# A Helical Minibinder against Protein S100-A13, Edit by Edit

The target is Protein S100-A13, and the binder is a 79-residue minibinder.

Target sequence: MAAEPLTELEAAIETVVTTFFTFAGREGRKGSLSVNEFKELVTQQLPHLLKDVGSLDEKMKSLDVNQDSELKFSEYWRLIGELAKEIRKEKALEIRKK

Starting design: SNLSEEEKAEIEEEIEVLEEMLEGTKEFVEELDKEIEEAEENGEDEDVVEVLKLLKKIAKGAIEYLKMRIAMLKAKLAS

Co-folded model of the target and the binder:
């Protein structure tokens, strides 16, 4: 793996993992996203997919299961899953309208 | 090669974070398995089921990626 280029899927998996690791390491606890780190991640890396979210504070509260104002990696995966469902729903509507 | 004590501590901390991430990904896969089963039993939209199955494949790939990264770091400590 280290000597050969990653496939597109492998690169996407690496990106999902390393994006969390990068932003969660900026302040405070390195294994979770603070409120500020979450907002930075969304605004810098997900601006198009989360453009219609009215309040990032409310979005974070919805993902933060234990309400400690930090997102663990499992909760970040739940965000990724929500976005994937939204993308698929939009594409399904496009196919049906055509 | 010989790592300084500071370098060893940094690697150990990184392993600890990656192991937390690995466990979180495994938990997500377990939740996906339950969600897929329920969606199929309830006759949910095929598009939703397809997304859930793709997410499961991606999360399983992340499990393997995290395992590889952890193994590489542990090998570094043992050198």
């Amino acid at each position: 793996m280290a000597a050969e280029p990653l496939t597109e899927l492998e690169a996407a998996i690496e990106t999902v993992v390393t994006t969390f690791f990068t932003f969660a390491g900026r302040e405070g606890r390195k294994g979770s996203l603070s409120v500020n780190e979450f907002k930075e991640l969304v605004t810098q890396q997900l601006p198009h997919l989360l453009k219609d979210v009215g309040s990032l504070d409310e979005k974070m509260k919805s993902l933060d299961v234990n309400q400690d104002s930090e997102l663990k990696f499992s909760e970040y995966w739940r965000l990724i899953g929500e976005l994937a469902k939204e993308i698929r729903k939009e594409k399904a509507l496009e196919i049906r309208k055509k | 090669s010989n790592l300084s004590e500071e370098e060893k501590a940094e690697i150990e901390e990184e392993i600890e974070v990656l192991e937390e991430m690995l466990e979180g990904t495994k938990e997500f896969v377990e939740e996906l398995d339950k969600e897929i089963e329920e969606a199929e039993e309830n006759g949910e939209d095929e598009d939703v089921v397809e997304v859930l199955k793709l997410l499961k494949k991606i999360a399983k790939g992340a499990i393997e990626y995290l395992k590889m990264r952890i193994a590489m770091l542990k090998a570094k400590l043992a050198s």

Nothing here has been measured in a lab: the structures are computed, and each effect is judged from how favorable the modelled interface looks.

## T25Y and L55Q

This design makes two edits to the starting binder, T25Y in helix 1 and L55Q in helix 2. The double variant, modelled in complex with the target, is seemingly a much weaker binder, so the starting design remains the working design.

Before the edits, the binder's T25 hydrogen-bonds to the target's W77 and packs against it, while the binder's L55 rests on target residues G81 and A84. With both edits in place, the model no longer settles on a reliable placement, so there are no new contacts to compare. Tyrosine is much bulkier than threonine, and glutamine puts a polar group where a greasy one sat; either could plausibly disturb the fit. Because the edits arrive together, the loss can't be assigned to one of them.

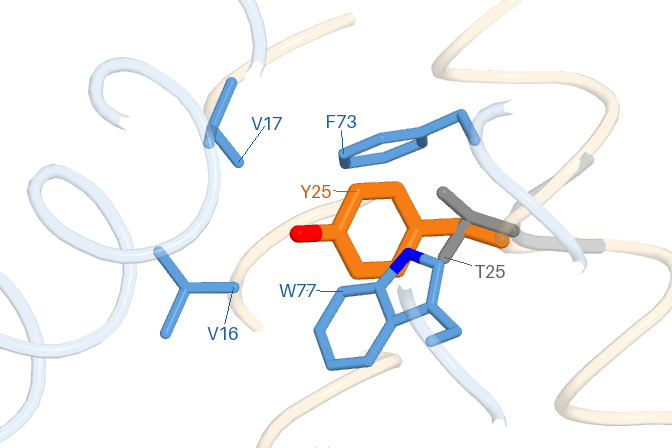
T25Y, in orange, is laid over the earlier design's pose with the old side chain in gray, near target residues V16, V17, F73 and W77 in blue. Here and below, any dashes link polar atoms that lie close in one sampled model; the text goes by what most predictions agree on, which may be fewer bonds.

## I58L

I58L swaps one greasy side chain for another of the same size but a different shape, in the binder's helix 2. Note on I58L: it is predicted to improve affinity for the target, and it becomes part of the working design.

The original isoleucine packs on the target's W77. The leucine keeps that contact and also reaches the target's I13. Both target residues offer nonpolar surface, so the likely reason for the gain is that leucine buries a little more of it. The edit leaves the chemistry of the position alone and changes only how the side chain fills the space.

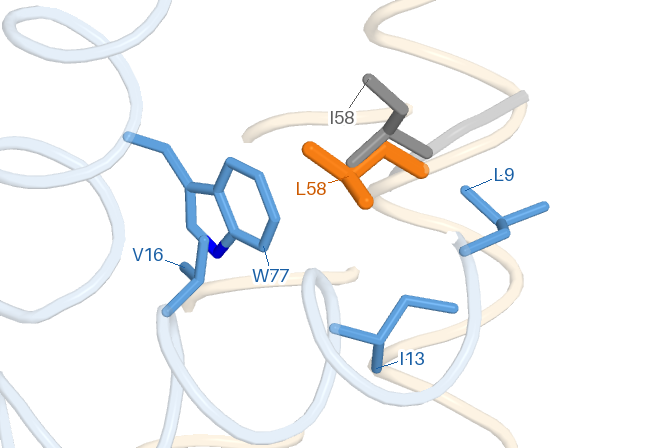
I58L is shown beside target residues L9, I13, V16 and W77.

## E13Q

E13Q, in helix 1, replaces a negatively charged side chain with a neutral one of nearly the same size. The E13Q variant shows essentially unchanged predicted binding, and the working design keeps its glutamate.

In the working design, the binder's E13 both packs on the target's K30 and forms a salt bridge with it. Glutamine still packs on K30 but, having no charge, gives up the salt bridge. Elsewhere, the binder's V17 picks up a contact with the target's G31. The even result suggests that this salt bridge contributes little on its own, perhaps because K30 sits in a loop where water can compete for its charge.

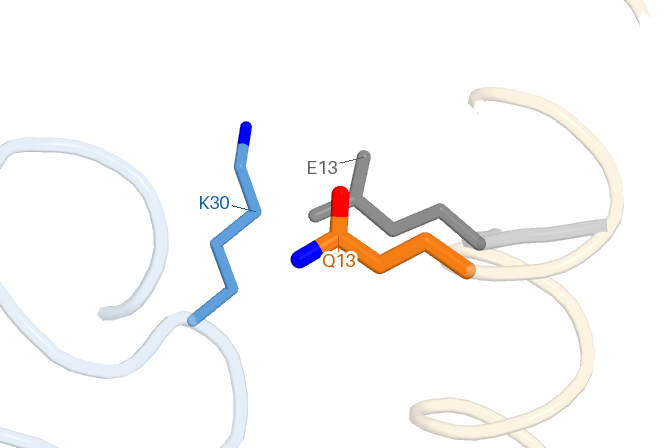
E13Q is shown beside the target's K30.

## E12R

E12R reverses the charge at a neighboring position in helix 1. Here's what E12R does to this binder: by prediction, it keeps affinity about where it was, and the working design stands.

Neither side chain has a steady contact with the target. The glutamate has none before the edit and the arginine finds none after it, which fits the flat outcome. Even a full reversal of charge appears to matter little when the side chain points away from the partner. That makes position 12 a place where residues can probably be chosen for reasons other than binding, such as solubility.

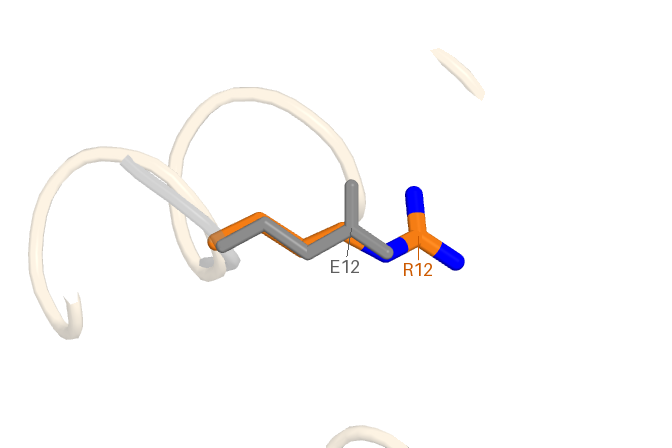
E12R is shown at its place on helix 1, with no target residue close enough to draw.

## V17Y

V17Y puts a large aromatic side chain with a hydroxyl group in place of a small, greasy one, midway along helix 1. For the V17Y variant, we'd expect binding to be far weaker than the working design's, so the valine stays.

The binder's V17 packs on two target residues, F21 and K30. After the edit, the model can't place the binder with any confidence, and those contacts can't be traced. Tyrosine might look like a natural partner for a phenylalanine and a lysine, but it needs much more room than valine. The likeliest reading is that the space here is too tight for it, although the added polar group could also play a part.

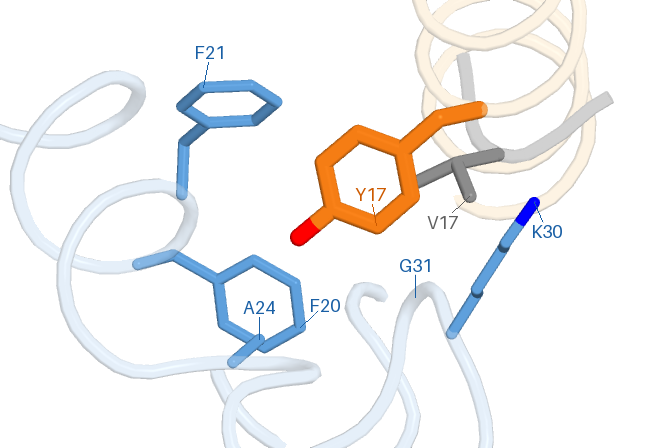
V17Y is shown among target residues F20, F21, A24, K30 and G31.

## V17F

V17F tries the same position with an aromatic ring that lacks the hydroxyl. When you put V17F into the binder, predicted affinity for the target falls sharply, and the working design again keeps V17.

The starting point is the same, with the binder's valine against the target's F21 and K30, and once more the model finds no dependable pose for the variant. Phenylalanine is fully nonpolar, so a misplaced polar group can't explain this result. What the two failed replacements share is bulk, which makes size the more probable problem. A side chain can match its surroundings in greasiness and still be too big for them.

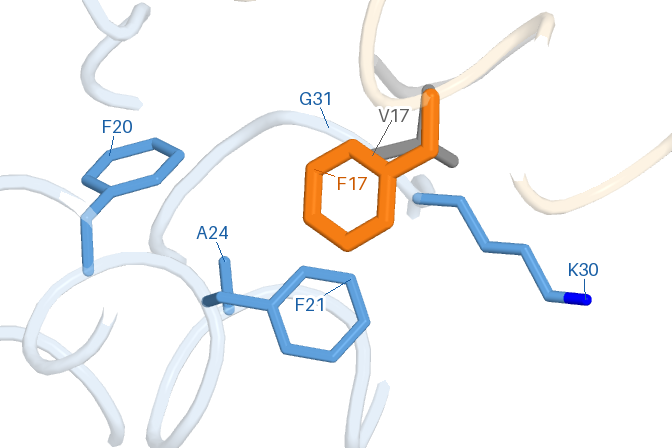
V17F is shown among target residues F20, F21, A24, K30 and G31.

## E13A and V51I

This design combines E13A in helix 1 with V51I in helix 2. The double variant, modelled in complex with the target, is seemingly a weaker binder, and neither edit is carried forward.

Alanine at position 13 is too short to keep either the packing on the target's K30 or the salt bridge with it. At position 51, the valine packs on target residues A84, K85 and R88; the isoleucine holds on to A84 and K85 but loses R88. Contacts therefore shrink at both sites, which may be why the prediction drops. Glutamine at position 13 kept its packing on K30 and held level, so losing that packing could matter here, but the isoleucine was never tried alone and the blame remains shared.

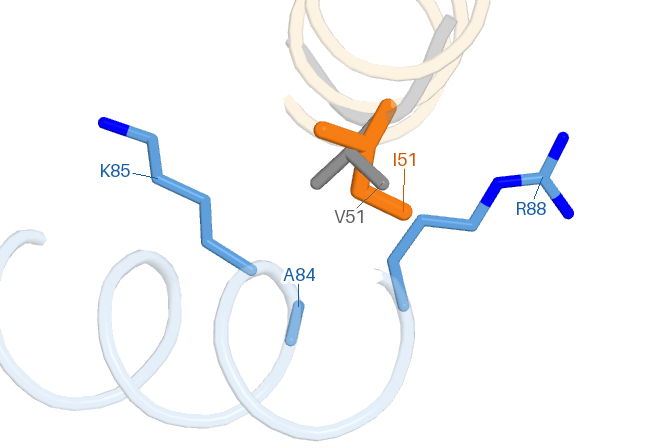
V51I is shown beside target residues A84, K85 and R88.

## E14D

E14D shortens an acidic side chain in helix 1 while keeping its negative charge. Note on E14D: it is predicted to improve affinity for the target, and the aspartate joins I58L in the working design.

The contacts don't make the reason obvious. Position 14 packs on the target's F21 both before and after. The binder's V17 gains a contact with the target's G31, while the binder's E31 loses a salt bridge with the target's R78. That same V17 contact appeared with E13Q and brought no clear benefit, so it is a doubtful explanation by itself. The shorter side chain may simply sit more comfortably beside F21, but that is a guess.

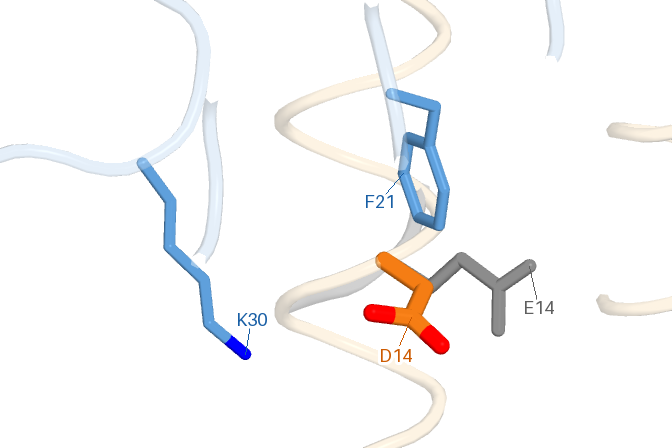
E14D is shown beside target residues F21 and K30.

## A59Y

A59Y replaces one of the smallest side chains with one of the largest, in helix 2. The A59Y variant shows much poorer predicted binding, so the alanine is kept.

In the working design, the binder's A59 packs directly on the target's W77. With tyrosine there, the model gives no trustworthy pose. Tryptophan and tyrosine can pack well together when there is room, but a small residue against a large one usually means that the two surfaces lie close. The probable cause is that tyrosine's extra bulk has nowhere to go without pushing the helix away from the target.

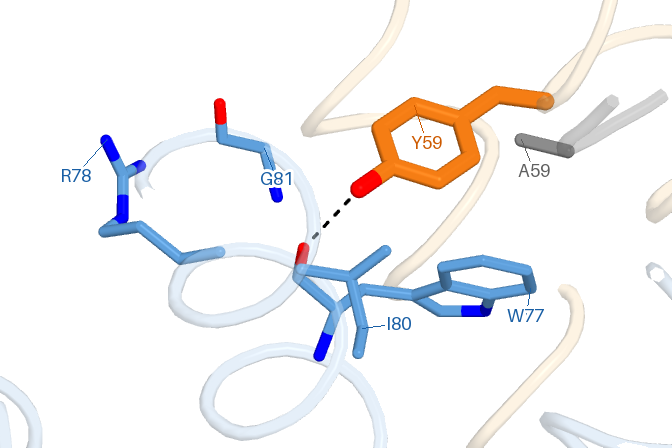
A59Y is shown among target residues W77, R78, I80 and G81.

## L66R

L66R places a long, positively charged side chain where helix 2 has a greasy one. Here's what L66R does to this binder: it lowers predicted affinity by a large margin, and the working design is unchanged.

The binder's L66 packs on the target's V17, a contact between two nonpolar side chains. The arginine variant has no confident placement, so its new surroundings can't be described. A charge is costly to bury against a nonpolar surface unless something offsets it, and that is the likely difficulty. Arginine is also longer than leucine, so size may add to the problem.

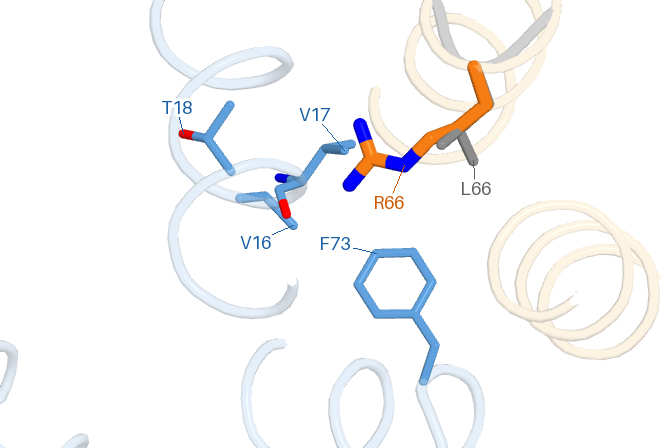
L66R is laid over the earlier design's pose, near target residues V16, V17, T18 and F73.

## L18F and F28Y

This design makes two edits in helix 1, L18F and F28Y. For the double variant, we'd expect binding to be stronger than the working design's, and both edits are carried forward.

At position 18, leucine and phenylalanine both pack on the target's F21, so the contact is kept with an aromatic ring in place of a branched chain. At position 28, phenylalanine packs on the target's W77; tyrosine keeps that contact and adds one with the target's R78. Tyrosine's hydroxyl makes it better suited than phenylalanine to an edge where greasy and charged residues meet, which may help. Still, the edits were tested only as a pair, and the gain belongs to both.

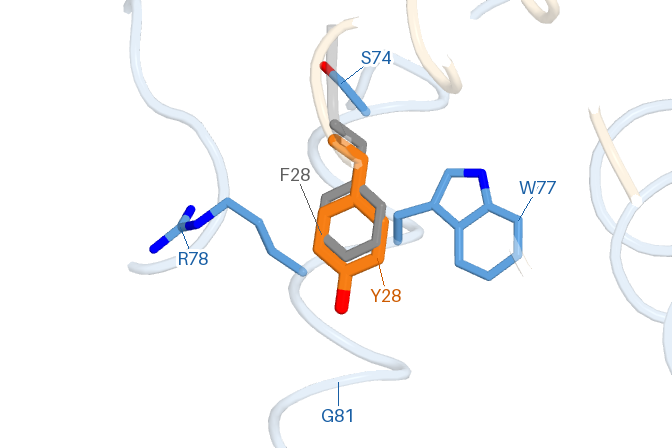
F28Y is shown among target residues S74, W77, R78 and G81.

## L54Q

L54Q exchanges a greasy side chain for a polar one in helix 2. When you put L54Q into the binder, predicted affinity for the target holds about level, and the working design keeps its leucine.

Position 54 has no steady contact with the target in either version, which probably explains why such a marked change in polarity makes so little difference. The comparison with position 66 is useful: there, a polar replacement landed in the interface and the prediction collapsed. What a polar side chain costs seems to depend on whether it faces the target.

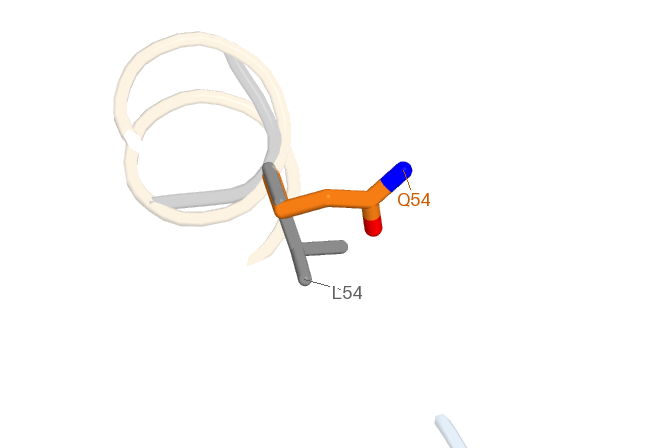
L54Q is shown on helix 2, with no target residue close enough to draw.

## L52Y

L52Y introduces a larger, aromatic side chain at the margin of the interface in helix 2. The L52Y variant, modelled in complex with the target, is seemingly no different as a binder, and it is not carried forward.

The binder's L52 makes only marginal contact with the target's K85. Tyrosine packs on that lysine properly, but the salt bridge between the binder's E35 and the same K85 disappears. One interaction seems to be traded for another, which would fit a level result. A new contact is worth less when it competes for a residue that the binder already uses.

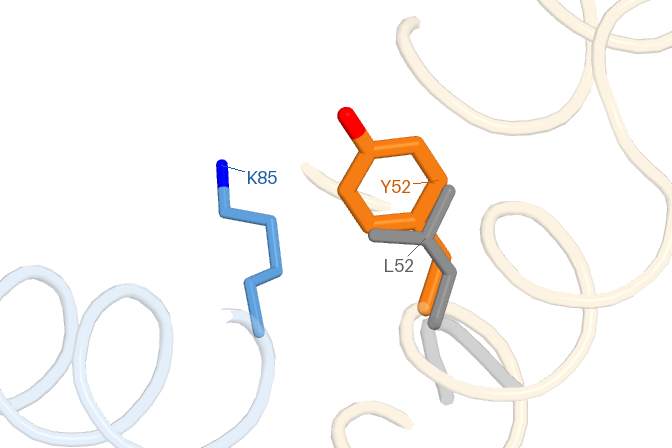
L52Y is shown beside the target's K85.

## Y65T and L66F

This design pairs Y65T with L66F, two adjacent positions in helix 2. Note on the pair: it is predicted to weaken affinity for the target severely, and both original residues stay.

In the working design, the binder's Y65 packs on target residues I13, E14 and V17, and the binder's L66 packs on V17 as well. The variant has no reliable pose. Threonine is far smaller than tyrosine and probably can't cover the same three residues, while phenylalanine is bulkier than leucine. Either change could be responsible, and nothing here separates them.

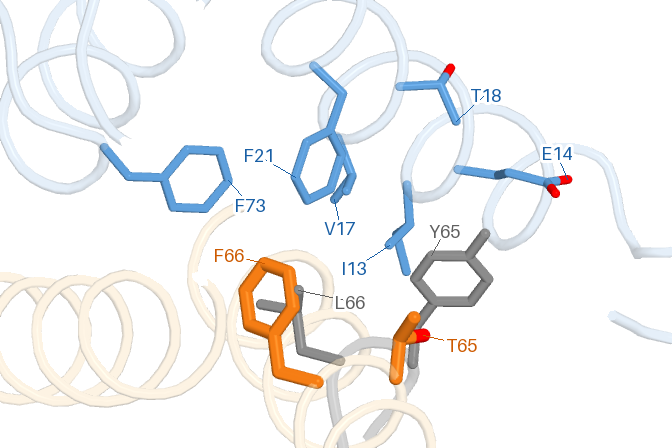
Y65T and L66F are shown among target residues I13, E14, V17, T18, F21 and F73.

## E50D

E50D shortens an acidic side chain in helix 2 without changing its charge. The E50D variant shows practically unchanged predicted binding, and the glutamate remains.

In the starting design, E50 forms a salt bridge with the target's R88, but in the working design it has no steady contact, and the aspartate doesn't gain one. With nothing evident to lose or win, a level result is what the contacts would suggest. The same type of swap at position 14 came out differently, but that side chain lies against the target.

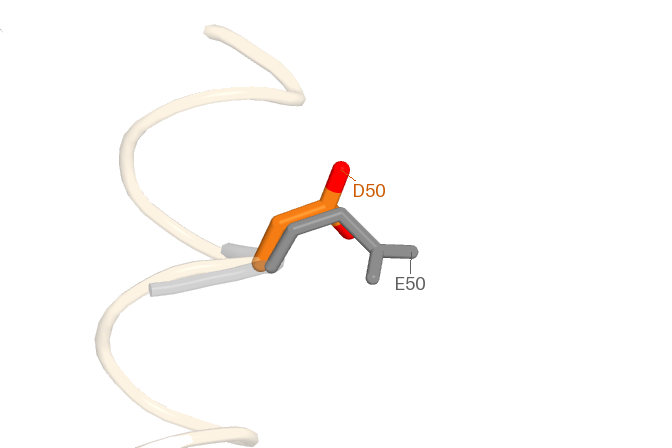
E50D is shown on helix 2, with no target residue close enough to draw.

## M21F and T25I

This design makes two edits in helix 1, M21F and T25I. Here's what the pair does to this binder: it lowers predicted affinity by a wide margin, so the working design stays as it is.

The binder's M21 packs on target residues V17, F20, F21 and F73. Phenylalanine loses V17 and gains G31. T25 both packs on and hydrogen-bonds to the target's W77; isoleucine keeps the packing and adds F73, but can't make the hydrogen bond. Contacts also shift along helix 2, where V51 and L55 both lose the target's A84. The lost hydrogen bond is a plausible contributor, but the contacts don't fully account for so large a drop, and the edits aren't separated.

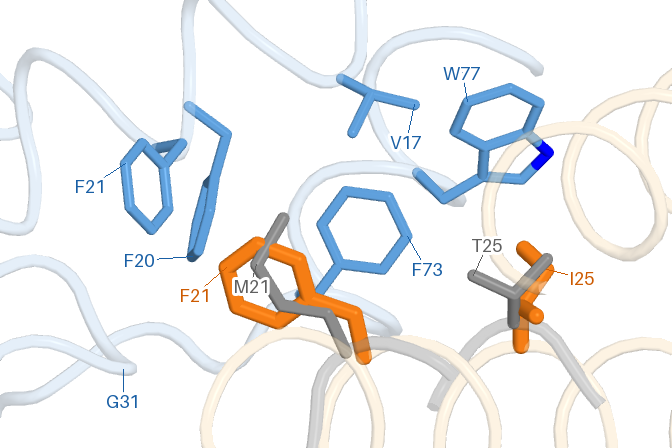
M21F and T25I are shown among target residues V17, F20, F21, G31, F73 and W77.

## The best design

The best design overall carries I58L, E14D, L18F and F28Y, and it is predicted to bind far better than the starting design.

Final design: SNLSEEEKAEIEEDIEVFEEMLEGTKEYVEELDKEIEEAEENGEDEDVVEVLKLLKKLAKGAIEYLKMRIAMLKAKLAS

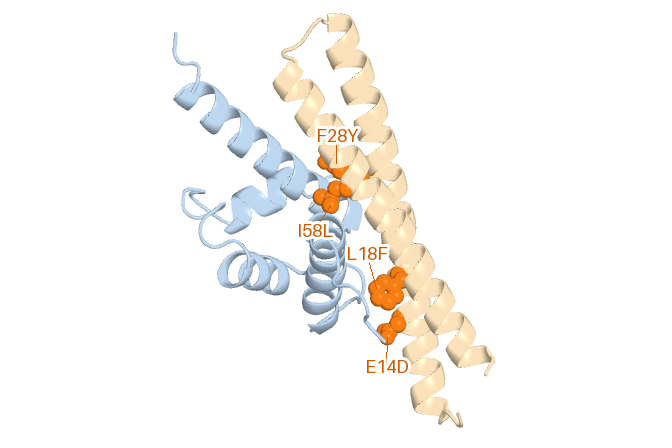
The whole final complex is shown with the target in pale blue, the binder in pale orange, and the side chains that differ from the start as orange spheres.

## What this target wants from a binder

The predictions favor a mostly greasy, closely fitted interface centered on the target's W77 and F21. Around W77, leucine suits position 58, and alanine at 59 should stay small. Tyrosine at 28 looks favorable, though it was tested only alongside L18F. Threonine at 25 is worth keeping for its packing and hydrogen bond; both replacements came with a second edit, so that advice is tentative.

Around F21, position 17 favors valine and tolerates neither large aromatic tried. Aspartate at 14 is preferred over glutamate, for reasons the contacts leave open. Phenylalanine at 18 shares its credit with F28Y, and methionine at 21 is the safer choice on paired evidence only. Near the target's V17, position 66 needs a nonpolar side chain and rejects arginine; keeping Y65 beside L66 is prudent, since they were changed together.

Charge belongs at the rim, where the binder's E20, E35 and D47 pair with the target's R29, K85 and R88. These pairings were not tested directly, and E13Q suggests that a single salt bridge can be dispensable. Positions 12, 50 and 54 lie outside the steady contacts and tolerated the edits tried, so they offer freedom rather than likely gains. Above all, avoid adding bulk where the helices sit close to the target, or burying a charge against its greasy surface.